Designing a minibinder against a uroporphyrinogen decarboxylase domain

The target is a uroporphyrinogen decarboxylase (URO-D) domain-containing protein from Eubacteriales, possibly just one domain of it. The site spans several strands, a neighboring helix and the loops around them.

The target sequence: MFDTLFASGTIMSKDMWIEMESDAIKALADVCHERGVLVMIHNCGEKPYFDAQIEATNPIAFSFLHPPADCADFAECKEKYGKTLGLIGCVPPPMVVTSTDEAWVEECKRQIDIFGKDSGYMLATGCEYPSGSDFRKAELMVEVAKTYTPYKEA

The starting binder, 66 residues long: RPFDPLTDHFVAITEDEETGTLSAWAWRNRRSGEPSVALTLIVRNEEERRRAQRIADDMRDFALSD

The binder's third strand pairs with the target strand at Y121 and L123, while its helix lies along the target helix from F135 to K146. Each step mutates the best design so far and is compared with it. All structures and binding effects here are a prediction model's educated guesses, not measurements.

We begin with V to F at position 37 and I to L at position 55, which give a poorer predicted binder. In the binder's third strand, V37 sits against target M141, V142 and A145. The phenylalanine reaches L123 and K146 but leaves M141, while L55 in the helix loses target F135. Crowding or that lost packing could be responsible.

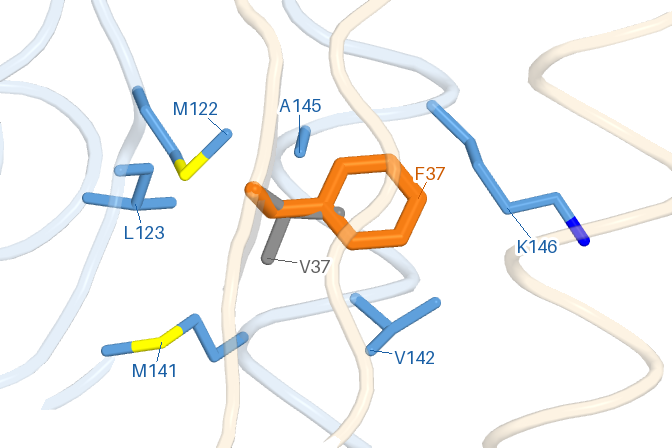
V to F at position 37 beside target L123, M141, V142 and A145, with the old side chain gray, the new one orange and target residues blue. Throughout, dashed lines are the polar contacts of just the one model drawn; the text counts only contacts that most of the models share.

Next come F to Y at position 3, E to S at position 48 and M to R at position 59. Predicted affinity falls sharply, and the model cannot place the binder reliably. The original residues touch target L38 and I60, F135, and V142, respectively. Putting a hydroxyl or a charge against greasy surfaces may be costly.

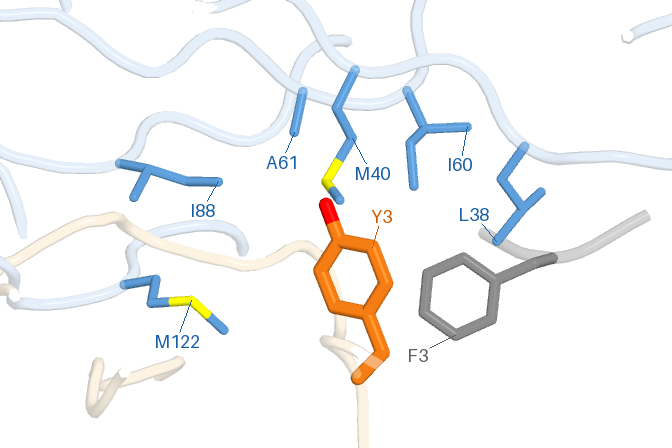
F to Y at position 3 near target L38, I60 and I88, with the variant laid onto the earlier pose.

S to E at position 32 with F to I at position 62 is expected to hurt. The loop serine only grazes the target, whereas glutamate brings negative charge near target D118 and E153, suggesting repulsion. I62 keeps the helix's contact with target K146.

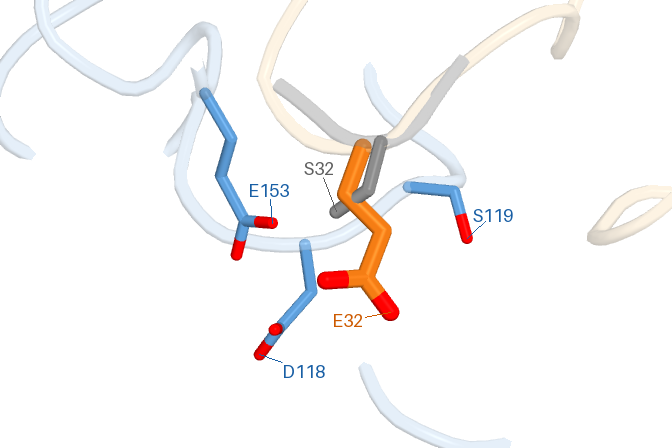
S to E at position 32 near target D118, S119 and E153.

I to T at position 42 and R to K at position 44 leave predicted affinity about level. At the end of the third strand, threonine keeps target S131 but loses E128, and the lysine just brushes G132. These contacts appear to tolerate some loosening.

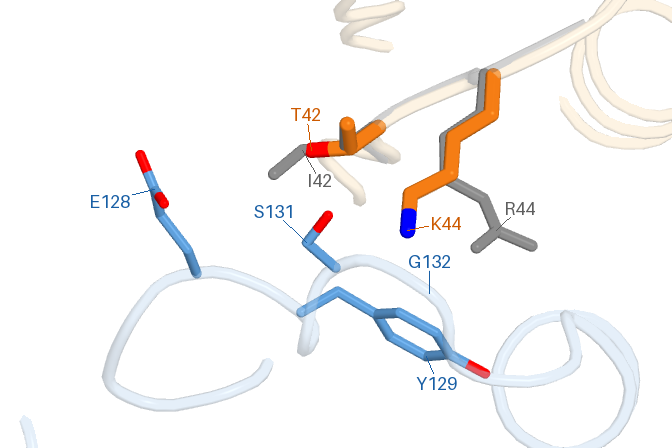
I to T at position 42 and R to K at position 44 beside target E128, Y129, S131 and G132.

S to Q at position 36 plus R to L at position 51 is predicted to destabilize the complex. Q36 retains the backbone hydrogen bonds to target Y121 and L123. L51 stays on target F135 but cannot make arginine's salt bridges to D134 and E139. That is the most visible loss, though this pair cannot establish the cause.

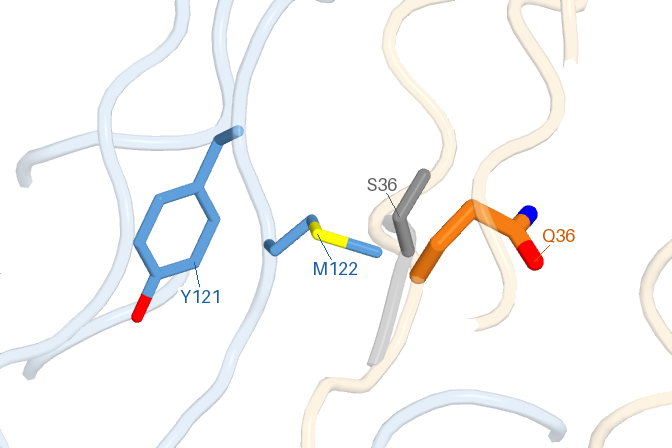
S to Q at position 36 beside target Y121 and M122.

With M to Q at position 59 and F to A at position 62, the design is a far poorer predicted binder, with no dependable docked structure. These helix residues had covered target V142 and K146. Both collapses so far put a polar residue at 59, hinting that V142 needs a hydrophobic partner, although neither isolates it.

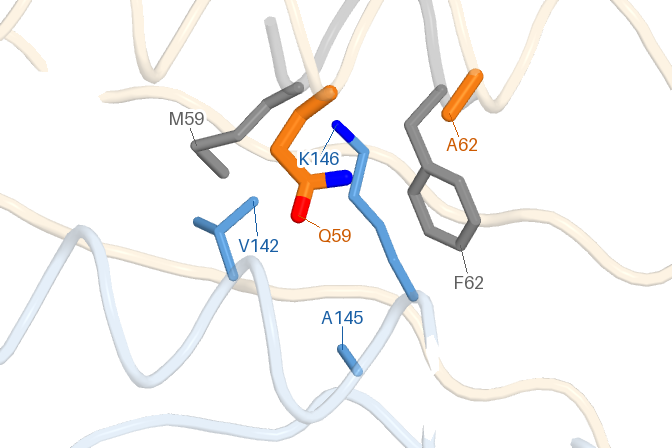
M to Q at position 59 and F to A at position 62 near target V142, A145 and K146.

E to Q at position 34 and E to Q at position 48 are expected to make little difference. In the loop before the third strand, Q34 trades a salt bridge with target K152 for a hydrogen bond to the K146 backbone and contact with T149, perhaps an even exchange. Q48 still rests on target F135.

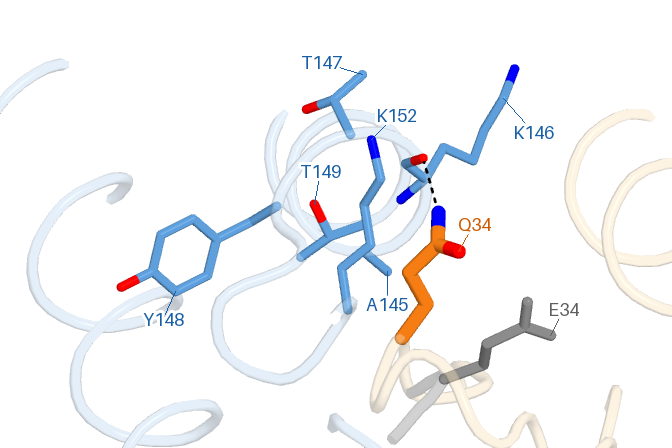
E to Q at position 34 near target K146, T149 and K152.

P to A at position 35 and I to P at position 42 are predicted to stabilize the complex, and both carry forward. A35 keeps target I112 and A145, while P42 adds Y129 to the contacts with E128 and S131. Proline may suit the strand's end, and alanine frees a backbone NH at its start, but their contributions cannot be separated.

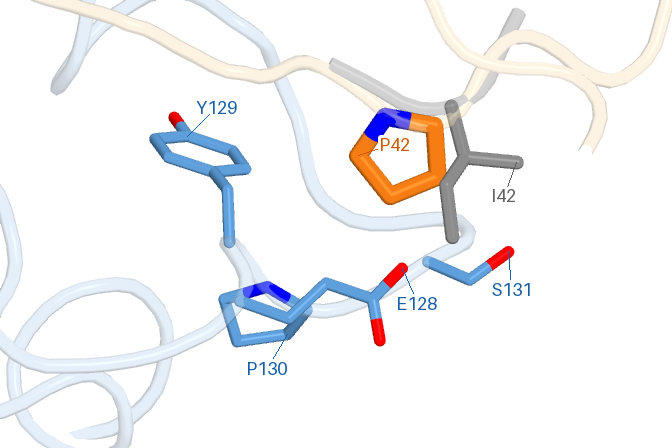
I to P at position 42 beside target E128, Y129, P130 and S131.

The next step combines D to G at position 8, G to P at position 33 and E to H at position 34. Predicted affinity rises, making this the best design so far. Position 8 has no lasting target contact either way. P33 settles against target T149 and K152, which glycine hardly reached. H34 gives up the K152 salt bridge and hydrogen bonds to the backbone of target A145 and K146. A stiffer loop gripping the end of the target helix is a plausible explanation.

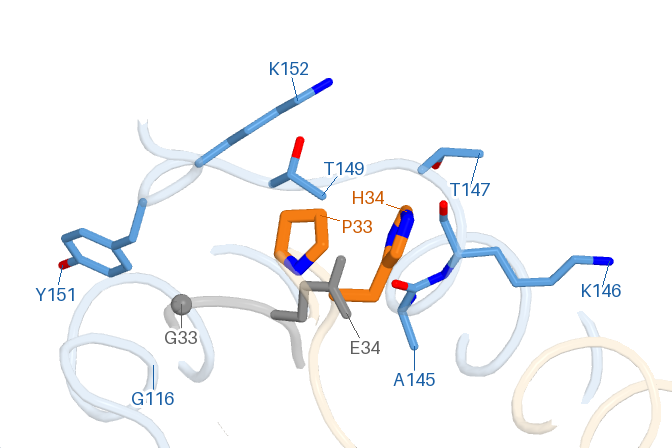
E to H at position 34 and G to P at position 33 near target A145, K146, T149 and K152.

After W to Q at position 27 and R to L at position 51, predicted affinity hardly moves. In the second strand, glutamine loses tryptophan's contact with target I88 and most of that with M122. The salt bridges from position 51 vanish again, so they look dispensable here, which shifts suspicion for the earlier drop toward Q36.

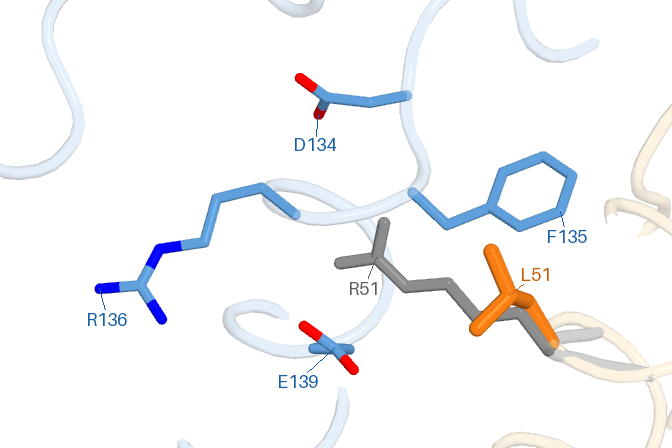
R to L at position 51 beside target D134, F135 and E139.

W to Y at position 25 together with V to D at position 37 makes a poorer predicted binder. In the second strand, Y25 keeps target M122 but loses M40. D37 leaves target M141 and places a charge against L123 and A145, where shedding water is probably expensive.

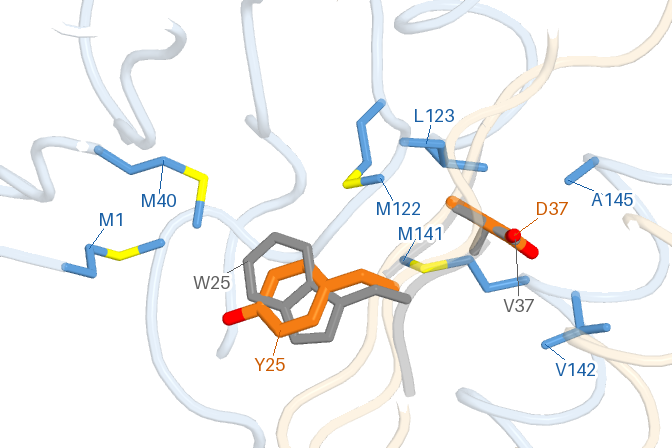
V to D at position 37 and W to Y at position 25 near target M40, M122, L123 and A145.

L to Y at position 39 and P to I at position 42 are predicted to destabilize the complex severely. The bulkier strand residue at 39 shifts from target A138 to V142, and binder I55 loses target F135. Restoring isoleucine at 42 drops target Y129. Crowding and the loss of proline may both contribute.

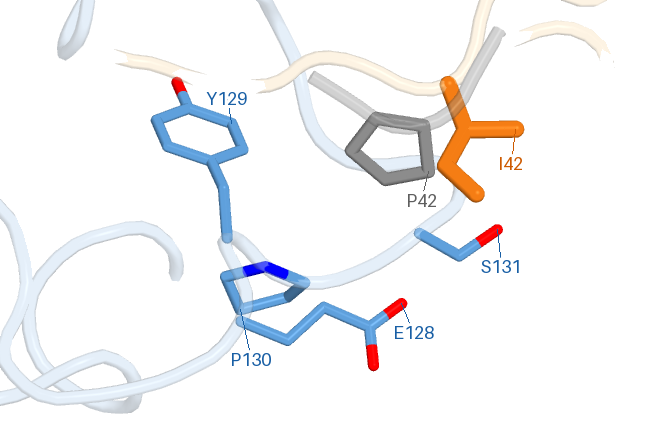
P to I at position 42 beside target E128, Y129, P130 and S131.

R to Q at position 1, W to Y at position 25 and D to N at position 66 yield a comparable predicted binder. Neither terminus holds the target steadily. Y25 again loses target M40, apparently harmlessly, making D37 the likelier culprit in its earlier pairing.

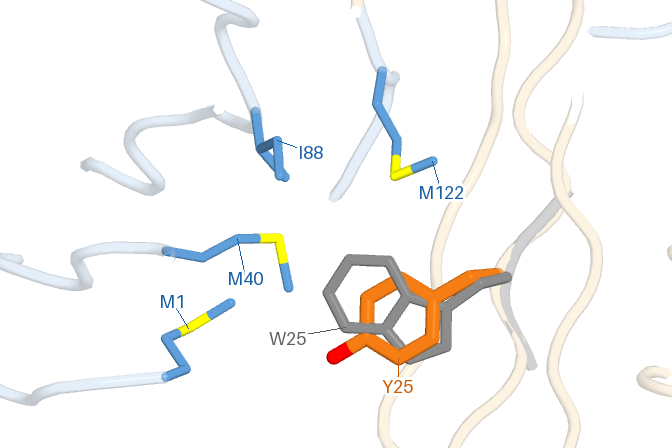
W to Y at position 25 near target M1, M40, I88 and M122.

Then come R to Y at position 30, P to K at position 33 and V to W at position 37, expected to hurt a great deal. Y30 remains marginal at target S119, and K33 keeps T149 and K152, though without proline's rigidity. Like phenylalanine before it, W37 reaches target L123 and loses M141, suggesting that aromatic rings fit poorly here.

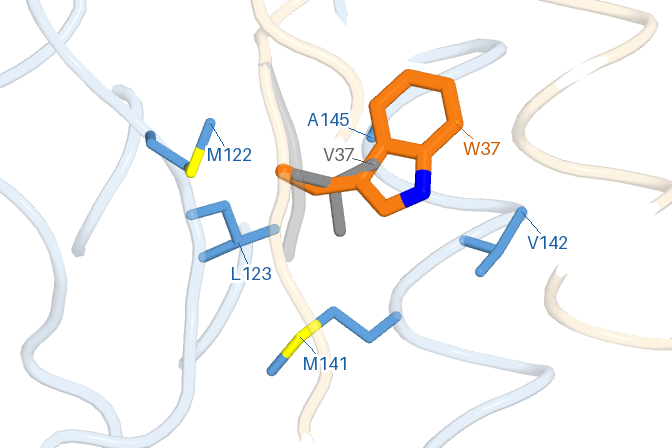
V to W at position 37 among target L123, M141, V142 and A145.

L to H at position 6, V to L at position 37 and F to H at position 62 keep predicted affinity roughly unchanged. In its loop, H6 gains hydrogen bonds with target G82 and S119, while H62 keeps K146 but loses A145. L37 adds target L123 and V142 without giving up M141, so a modestly larger aliphatic residue seems to fit.

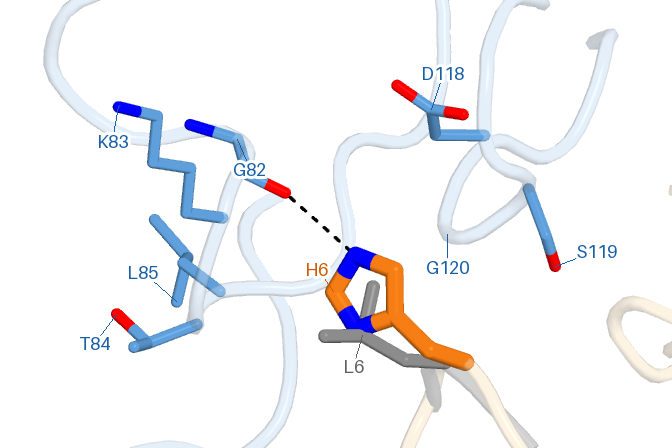
L to H at position 6 near target G82, K83, T84 and S119.

W to F at position 27 with R to E at position 44 is expected neither to help nor to hurt. F27 retains target M122 but loses I88, and E44 only skims S131 and G132. Both positions again look forgiving.

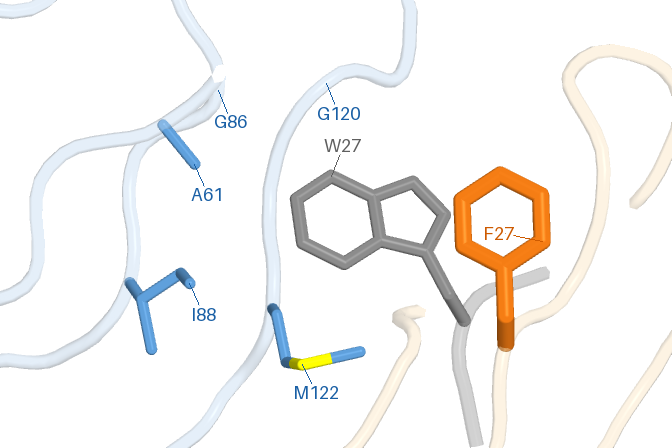
W to F at position 27 near target I88 and M122.

R to S at position 1 and A to F at position 52 give a better predicted binder, and both are kept. The mutated residues' contacts do not explain it: S1 has no stable partner, and F52 in the helix touches target F135 less than alanine did. Binder F3, however, moves off target L38 and onto A61, G86 and I88, so the benefit may be indirect.

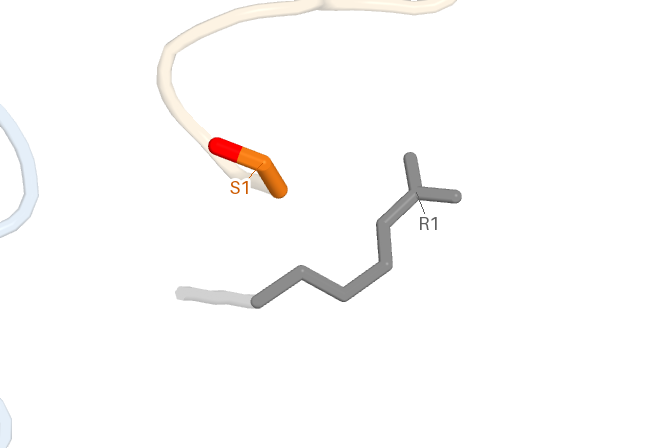
R to S at position 1, with the old binder laid onto the new pose and no target residue close enough to draw.

This is the best design overall, a far better predicted binder than the start, with a confidently modelled interface. It carries S1, G8, P33, H34, A35, P42 and F52.

Its sequence: SPFDPLTGHFVAITEDEETGTLSAWAWRNRRSPHASVALTLPVRNEEERRRFQRIADDMRDFALSD

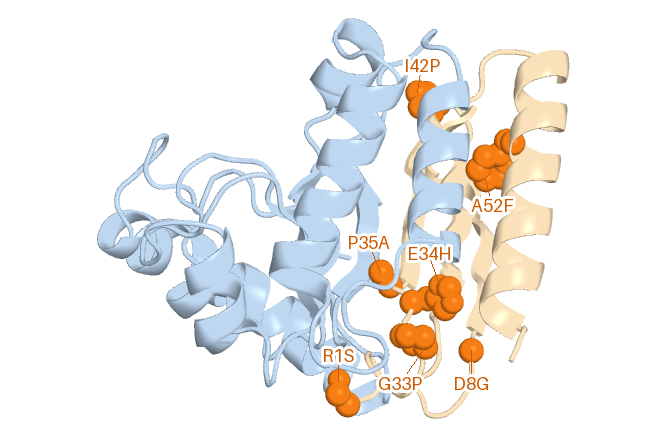
The final complex, with the target pale blue, the binder pale orange and side chains that differ from the start as orange spheres.

The predictions favor a binder strand that pairs with target L123 through positions 36 and 38 and presents aliphatic side chains to the target helix: valine or leucine at 37, and leucine at 39 and 41. Around that strand, they favor proline at 33, histidine at 34 to hydrogen bond with the target backbone, alanine at 35, and proline at 42 against target Y129. Hydrophobic residues complete the modelled interface, with F3 on target I60 and I88, an aromatic at 25 on M122, I55 on F135, M59 on V142 and a ring at 62 on K146. Positions 27, 44 and 51 appear more permissive.

Since every mutation came with others, the warnings are inferences. The predictions argue against aromatic or charged residues at 37, extra bulk at 36 or 39, polar residues at 59, and negative charge at 32 beside target D118 and E153.